Scientist: What is the target, and what do we start from? The label I have is histidine-containing phosphotransfer protein from Rubroshorea leprosula, possibly one domain of it: MANNREALNNRLIALISSMEQEGMVDHRLAEARDLKEIISPFFFAELIPTFSSDAFNTLRELTAALAKTDLDFHQLAELCIKIRGSTSCIGACRMADACVRLSQAIDARSKEECMSAFEILKNEYLALYEKLDKIVELERMILSHETDD
The starting antibody Fv, heavy chain then light: VH: DVQLQESGPSLVKPSQTLSLTCSVTGDTVRIDSWSWIRKFPGNRLEYMGYVNYKDKTYYNPSLKSRISITRDTSKNQYYLDLNSVTTEDTATYYCANVLKSYWGQGTLVTVSA VL: DIVLTQSPATLSVTPGNSVSLSCRASQSVSVYLHWYQQKSHESPRLLIKFAALSVSGIPSRFSGSGSGTDFTLSINSVETEDFGMYFCQQFYSSLFTFGGGTKLEIK

Modelled complex:
């Protein structure tokens, strides 16, 4: 049991490290996980889905806002600021960079540039979500061994 | 549903120890960090401290010599002891798990001769 | 010890108007900051977690922003039920702290 838990933990640490090495996230993802040692064993497993759901909902609002024939660039800017801000809780720096590009397109008031930048942002979210889903799976497996102790 | 309920005396004399119990239903005190917070007259909140799932405690430095927070996982309860109280300790005391947003209803404790 | 300074101490607003409440930390707390509402004779209610993340059951007119040392709680189109105390709370270090609060009251 303890050796299996240690092996799972090493896999999770390696996954986070590989995400950092490819620039998808920065040190804040690992830093967030360290808080479980102080606060709750479930802290990390709850944080990750909370971010994913919040980001997904904001992307859905952006999709609807960009589907309008006349774009409300003020609404787009507010939504872009919101999703960029949410990336901070896990250090999703590559997705945050895509938010910056969308913000620049909004400032230029260019629908074509907004659509292009938004597509990149969606792809960054999907790539991140795939990794975060694996992280949650591993973390929940680790937790099942901890609660058995 | 998770419920936290504070219990203990509503009146304590100066120099005595204030002892409160938090009873938790719907979740377990075996995990997480479990906190005591108080609200003074005038609406200021003070985070007093917590006990975590490894029995590690953290206390507000202003209270460190007087405070003890412990848990009893078999009763699903955790406790506050505040020694050597004065009238300045008059407050509403809450038990809480702040990260999950579980809060008790609060209990007013008056310290008076 | 991380000090959270909230401003203004009191904010008077007519329902329907929007407001912003400020919380400034004495050192960086990254995004490890929650916003709470407390009405008279009630327990605190979590509004925003991790500076900006939504909480289930909280009206969408509440939003949070900021990281590091400067944080803002925004209430779009204040409703009469929103009057009360608002607190920020950090958990970046093991020494958790609350801000002094902002009282939101009817103008």
């Amino acid at each position: 049991m303890a050796n299996n838990r240690e092996a799972l933990n090493n896999r999770l640490i390696a996954l986070i490290s590989s995400m950092e090495q490819e620039g998808m996230v920065d040190h804040r993802l690992a830093e967030a996980r360290d808080l479980k040692e102080i606060i709750s064993p479930f802290f990390f497993a709850e944080l990750i889905p909370t971010f994913s759901s919040d980001a997904f909902n904001t992307l859905r609002e952006l999709t609807a806002a960009l589907a309008k024939t006349d774009l409300d660039f003020h609404q787009l800017a507010e939504l872009c600021i919101k999703i960029r801000g949410s990336t901070s809780c896990i250090g999703a720096c590559r997705m945050a960079d895509a938010c910056v590009r969308l913000s620049q397109a909004i400032d230029a008031r260019s629908k074509e540039e907004c659509m292009s930048a938004f597509e990149i942002l969606k792809n960054e979210y999907l790539a991140l979500y795939e990794k975060l889903d694996k992280i949650v799976e591993l973390e929940r497996m680790i937790l099942s061994h901890e609660t058995d102790d | 549903d998770v419920q936290l309920q504070e219990s203990g005396p509503s009146l304590v004399k100066p120099s005595q120890t204030l002892s409160l119990t938090c009873s938790v239903t719907g979740d377990t005190v075996r995990i997480d960090s479990w906190s005591w917070i108080r609200k003074f007259p005038g609406n200021r909140l003070e985070y007093m401290g917590y006990v975590n799932y490894k029995d590690k405690t953290y206390y507000n430095p202003s209270l460190k010599s007087r405070i003890s927070i412990t848990r009893d996982t078999s009763k699903n309860q955790y406790y506050l002891d505040l020694n050597s109280v004065t009238t300045e300790d008059t407050a509403t005391y809450y038990c809480a798990n702040v990260l999950k947003s579980y809060w008790g209803q609060g209990t007013l404790v008056t310290v008076s001769a | 010890d991380i000090v959270l300074t909230q401003s203004p101490a009191t904010l008077s607003v007519t329902p329907g108007n929007s407001v912003s409440l400020s919380c400034r930390a004495s050192q960086s707390v990254s995004v490890y900051l929650h916003w709470y509402q407390q009405k008279s004779h009630e327990s605190p209610r979590l509004l925003i977690k991790f500076a900006a993340l939504s909480v289930s059951g909280i009206p969408s007119r509440f939003s949070g922003s900021g990281s590091g040392t400067d944080f803002t709680l925004s209430i779009n189109s204040v409703e009469t039920e929103d009057f009360g105390m608002y607190f920020c709370q950090q958990f970046y270090s093991s020494l958790f702290t609350f801000g002094g609060g902002t009282k939101l009251e009817i103008k």

Colleague: Residues are numbered sequentially along each chain. Structures and verdicts alike come from computation; nothing here has been measured.

In the starting model, the antibody sits across several target helices and the loop at target I39, S40 and P41. Heavy S33 hydrogen-bonds to the backbone of target I38 and I39, heavy D32 bonds to target S40, and heavy Y53 lies against target S40 and P41. Heavy K54 and K100 form salt bridges with target E37 and E46. Heavy L99 and light F91 cover target I39 and F43. Light F50 and L53 reach a greasy patch around target L47 and C89, and light S54 holds target D54.

Scientist: The first candidate pairs heavy S33W in CDR-H1 with light Y92G in CDR-L3. How does it do?

Colleague: It scores below the reference, so the starting design stays. Heavy S33 is small and hydrogen-bonded to the target's loop backbone, while light Y92 only grazes target L35. With both mutations, neither new residue is placed confidently. Tryptophan's bulk may not suit the space serine fills, but the pair can't be separated.

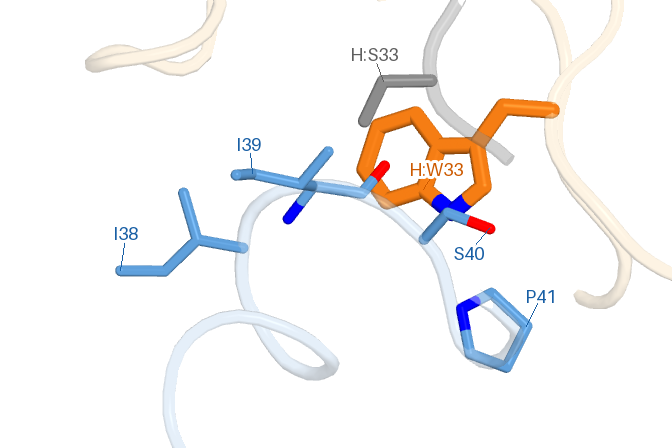
Heavy S33W near target I38, I39, S40 and P41, with the old side chain gray, the new one orange and target residues blue. In every panel, a dashed line is a polar contact in that particular model; the text goes by what most predictions agree on, which may be fewer bonds.

Scientist: What about a charge there instead: heavy S33K, together with light F91I?

Colleague: This one is computed to be unfavorable too, and the reference is unchanged. Heavy S33 has the same backbone bonds to lose, and light F91 gives up its aromatic ring over target I39 and F43. Neither replacement settles into a reliable position. A long, charged lysine is probably a poor stand-in for a small serine, though light F91I could share the blame.

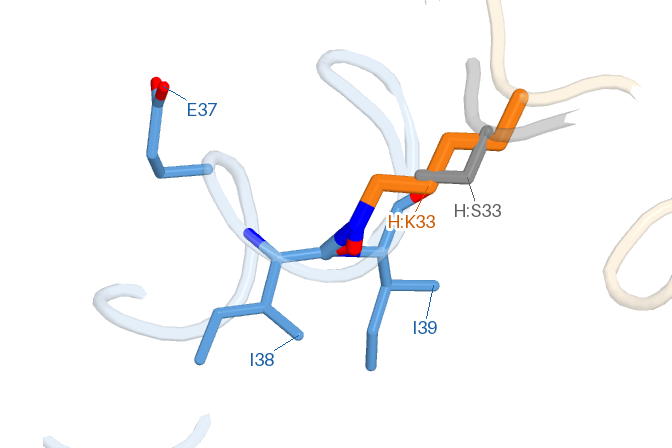
Heavy S33K near target E37, I38 and I39.

Scientist: Next is heavy L99I in CDR-H3 with light V31K in CDR-L1. Does either chain tolerate that?

Colleague: The pair scores below the reference and is dropped. Heavy L99 rests on target I39 and F43, and light V31 on target S88 and C89. The model gives no trustworthy placement for either new residue. Light V31K puts a charge where a greasy side chain sat, a likely cost, while heavy L99I is a subtler change of shape.

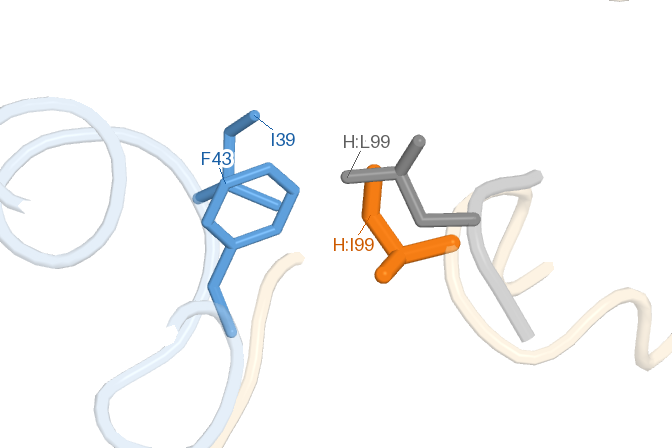
Heavy L99I laid onto the earlier design's pose, near target I39 and F43.

Scientist: Now light K49R, in the framework, with light F96W in CDR-L3?

Colleague: Computed to be favorable: this candidate scores above the reference and replaces it. Light R49 touches target T50 as lightly as lysine did. Light F96 only brushed target I39, whereas W96 lies firmly against it, perhaps because its aromatic surface is larger. Some contacts to target F43 and T50 loosen elsewhere, so the gain isn't uniform, and the two mutations remain untested apart.

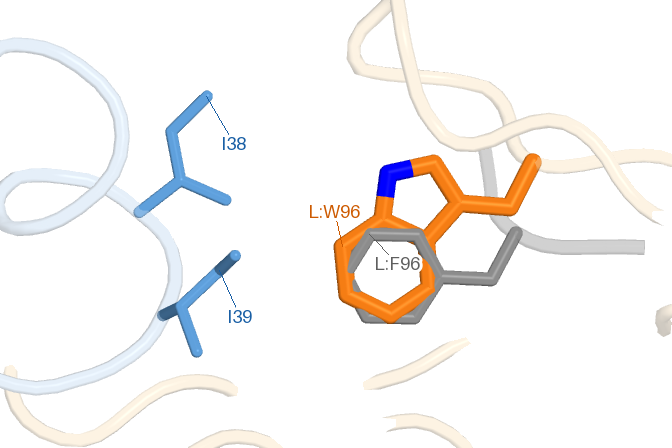
Light F96W near target I38 and I39.

Scientist: On that new reference, light S30R goes in alone, in CDR-L1. What happens?

Colleague: It falls far below the reference, which stands. Light S30 sits loosely beside target R28 and E31, one positive and one negative. The arginine has no confident placement, so we can't say which it would meet. Repulsion from target R28 is one plausible reason.

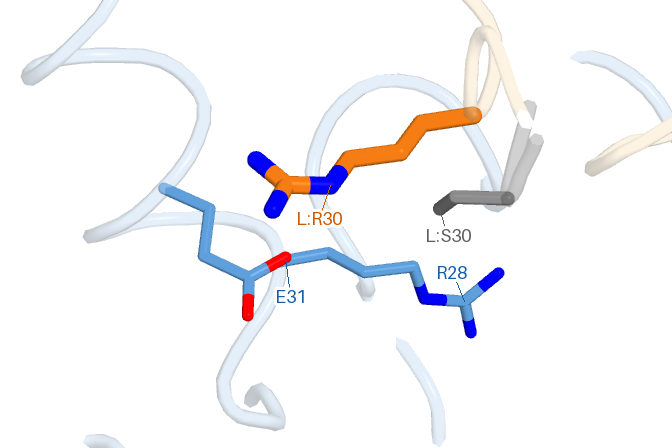
Light S30R near target R28 and E31.

Scientist: Then the opposite charge, light S30D, along with heavy N52T in CDR-H2?

Colleague: That also scores below the reference, by a smaller step, and isn't kept. Light D30 does form a salt bridge with target R28, but it also lies near target E31, a like charge that may offset the benefit. Meanwhile heavy N52's side chain had bonded to the backbone of target I38, and T52 merely grazes that residue. Either mutation could be responsible.

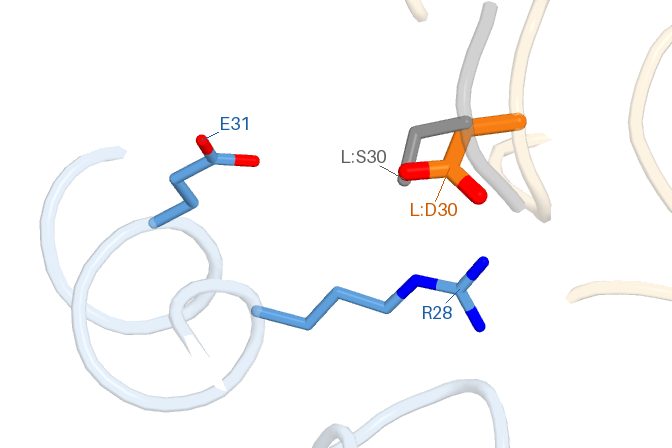
Light S30D near target R28 and E31.

Scientist: Three at once now: heavy D32E, heavy Y53L and light F91D?

Colleague: Far below the reference, and rejected. Heavy D32 bonded to target S40. Heavy Y53 bonded to the backbone of target K36 and covered target E37, I39, S40 and P41. Light F91 lay on target L35. None of the three replacements has a dependable position. Losing an aromatic ring and putting a charge in a greasy spot both look costly, but the trio doesn't reveal their shares.

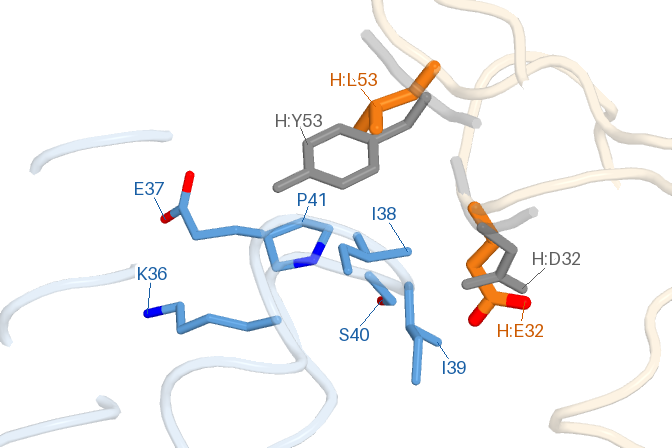
Heavy Y53L and D32E laid onto the earlier design's pose, near target K36, E37, I38, I39, S40 and P41.

Scientist: And heavy Y53W, by itself?

Colleague: It scores above the reference and becomes the new one. Since nothing else changed, the predicted gain belongs to this mutation. Tyrosine already bonded to the backbone of target K36; tryptophan bonds to the backbone of both K36 and E37 while still covering E37, S40 and P41. A large aromatic side chain that can also hydrogen-bond seems to suit this loop.

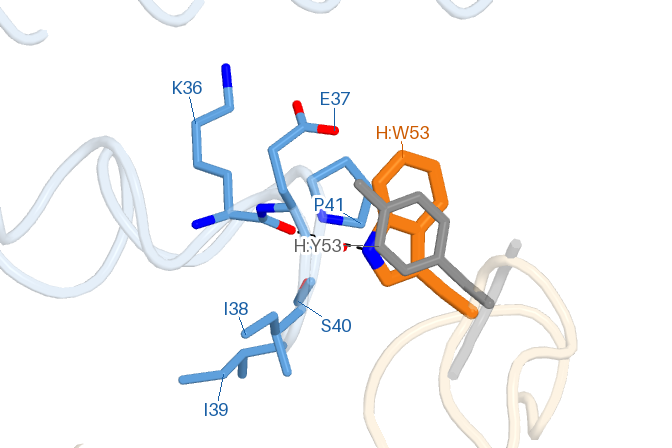
Heavy Y53W near target K36, E37, I38, I39, S40 and P41.

Scientist: Next, heavy I31R, heavy N52T and heavy K100G together. N52T has appeared before; does it behave differently here?

Colleague: The trio is computed to be favorable and is carried forward. Heavy R31 keeps target F42 and adds T147. Heavy T52 now rests on target I38, though asparagine's backbone bond is gone. Heavy G100 gives up the salt bridge with target E46, and heavy D32 loses its bond to target S40. Closer packing on target I39 by heavy S33 and V98 may compensate. So N52T is at least tolerable in this company, but no single mutation earns the credit.

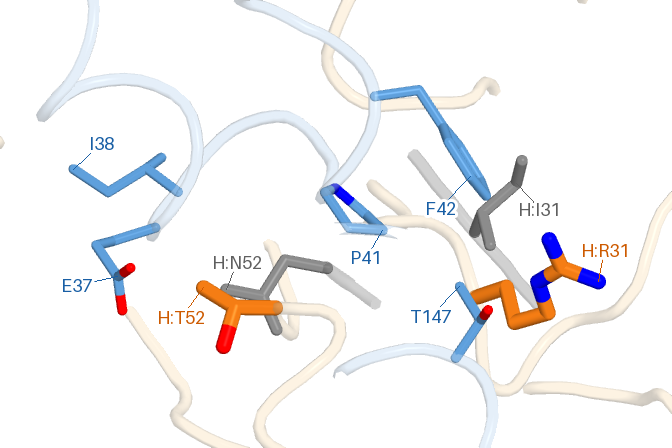
Heavy I31R and N52T near target E37, I38, P41, F42 and T147.

Scientist: How about heavy R30K, heavy Y50H and heavy L99M?

Colleague: Below the reference, so we leave them out. Heavy R30 hardly met the target at D149, and lysine doesn't meet it steadily at all. Heavy M99 keeps both of leucine's neighbours, target I39 and F43. The clearest loss is at heavy Y50, which lay against target I38; histidine has no steady contact. That may be the cause, though it isn't isolated.

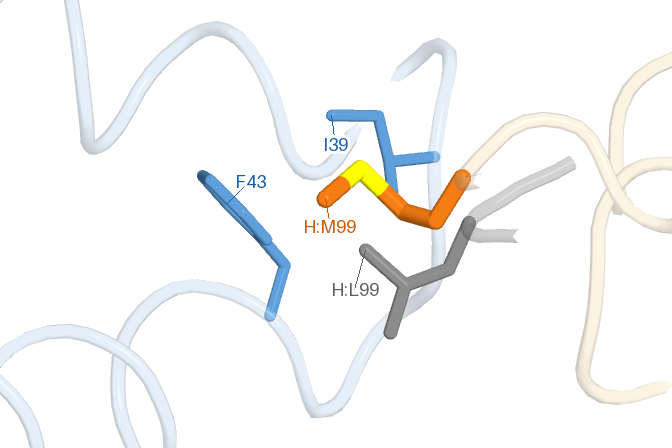
Heavy L99M near target I39 and F43.

Scientist: The light chain again: R49K, which restores the starting lysine, plus light F91M?

Colleague: This pair scores above the reference and takes its place. Light K49 gives up arginine's hydrogen bond to target T50, yet the candidate still gains. Light F91 had come to only skim target L35, while M91 settles on target I39. A flexible, greasy side chain may suit that spot, though the effects aren't separated.

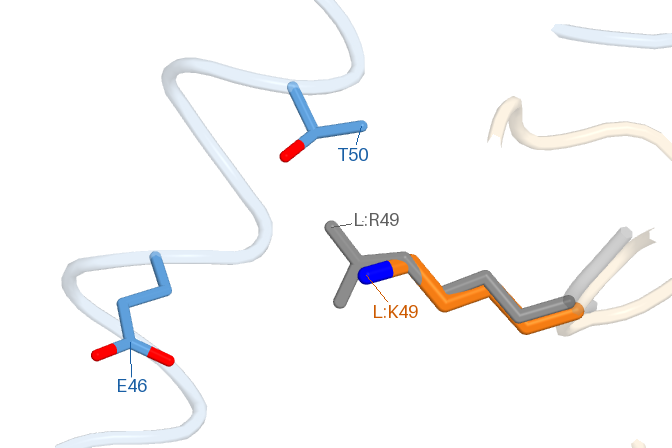
Light R49K near target E46 and T50.

Scientist: Can the heavy chain be trimmed with R31S and W53F?

Colleague: The result is level with the reference, which we keep. Heavy S31 only skims target S40, P41 and F42, losing arginine's firmer contacts with F42 and T147. Heavy F53 can't make tryptophan's backbone bonds, but still covers target K36, E37, S40 and P41. Keeping an aromatic ring there may preserve much of the predicted binding.

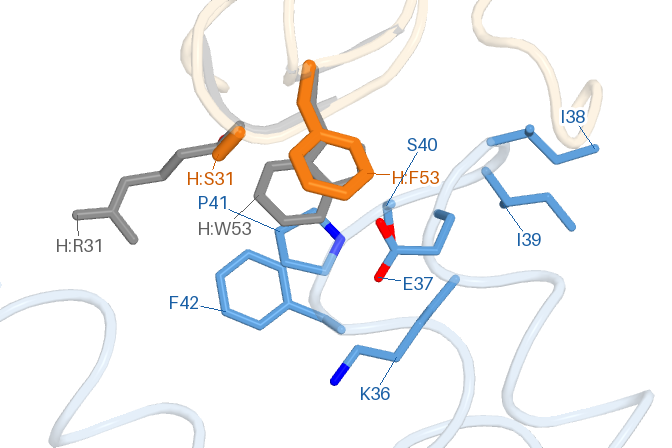
Heavy W53F and R31S near target K36, E37, I38, I39, S40, P41 and F42.

Scientist: Light position 30 once more, now S30G alone?

Colleague: No real change is predicted, and the reference stays. Light S30 only skimmed target R28, and glycine has no steady contact, so there was little to lose.

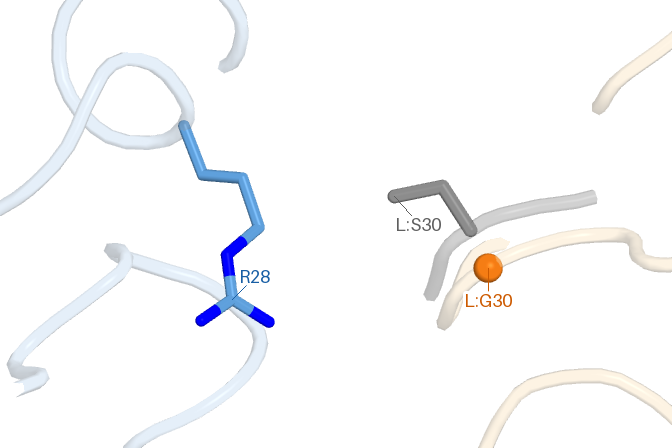
Light S30G near target R28.

Scientist: Then heavy D32L, light Y32F and light L53I?

Colleague: Far below the reference, and discarded. The contacts don't explain it: heavy L32 skims target I39 and S40 as aspartate did, light F32 still lies on target L35, and light I53 even touches more residues, including T50 and S86. Two of the mutations remove polar groups, which could matter, but that is a guess.

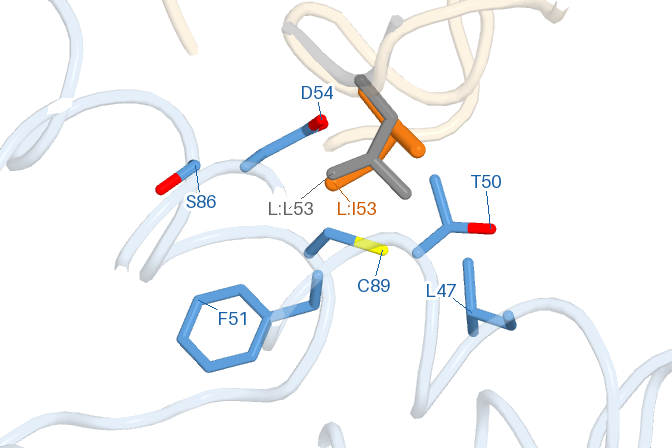
Light L53I near target L47, T50, F51, D54, S86 and C89.

Scientist: And heavy D32E with light S54K in CDR-L2?

Colleague: It scores below the reference, which remains in place. Heavy E32 touches target I39 and S40 as lightly as before. Light S54 had bonded to target D54 through both backbone and side chain, and K54 makes no steady contact, despite carrying the opposite charge. Losing those bonds is the likeliest reason, with heavy D32E not excluded.

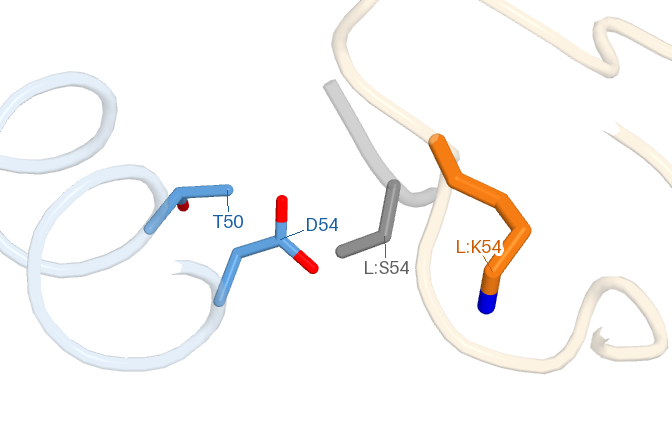
Light S54K near target T50 and D54.

Scientist: So which design comes out on top?

Colleague: The reference set by light R49K and F91M. It is predicted to be far better than the start, with a confidently modelled interface: VH: DVQLQESGPSLVKPSQTLSLTCSVTGDTVRRDSWSWIRKFPGNRLEYMGYVTWKDKTYYNPSLKSRISITRDTSKNQYYLDLNSVTTEDTATYYCANVLGSYWGQGTLVTVSA VL: DIVLTQSPATLSVTPGNSVSLSCRASQSVSVYLHWYQQKSHESPRLLIKFAALSVSGIPSRFSGSGSGTDFTLSINSVETEDFGMYFCQQMYSSLWTFGGGTKLEIK

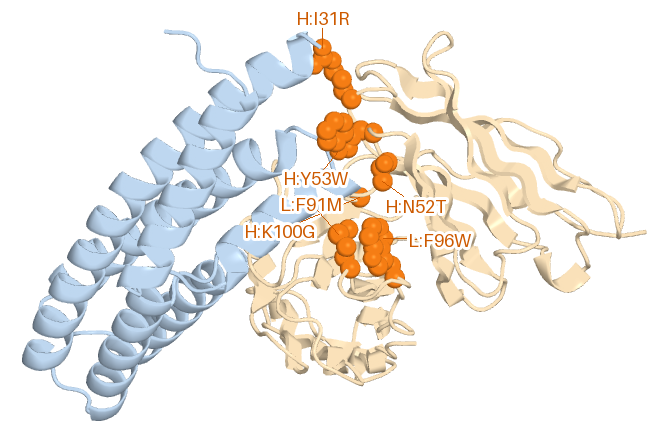
The whole final complex, target pale blue and binder pale orange, with side chains that differ from the start as orange spheres.

Scientist: What does this target want from a binder?

Colleague: The predictions favor a broad aromatic at heavy 53 against the loop at target S40 and P41. Tryptophan beats tyrosine there in a clean comparison, and phenylalanine holds level alongside another mutation. They favor a small serine at heavy 33, bonded to the backbone of target I38 and I39; both larger replacements failed, though always with a partner.

Around target I39, they favor greasy side chains: leucine at heavy 99, and on the light chain methionine at 91 and tryptophan at 96, both of which arrived in pairs. Light V31, F50 and L53 cover the patch near target F43, L47 and C89, and light S54 should keep its hold on target D54.

Avoid arginine at light 30, the one clear single-mutation failure; glycine is harmless there, and aspartate did poorly in company. Be wary of charges at light 31 and 91, and of replacing heavy D32, since every candidate that did so lost ground, never alone. Heavy K100's salt bridge looks dispensable, at least alongside I31R and N52T. A new contact, even a salt bridge, doesn't guarantee a better predicted binder.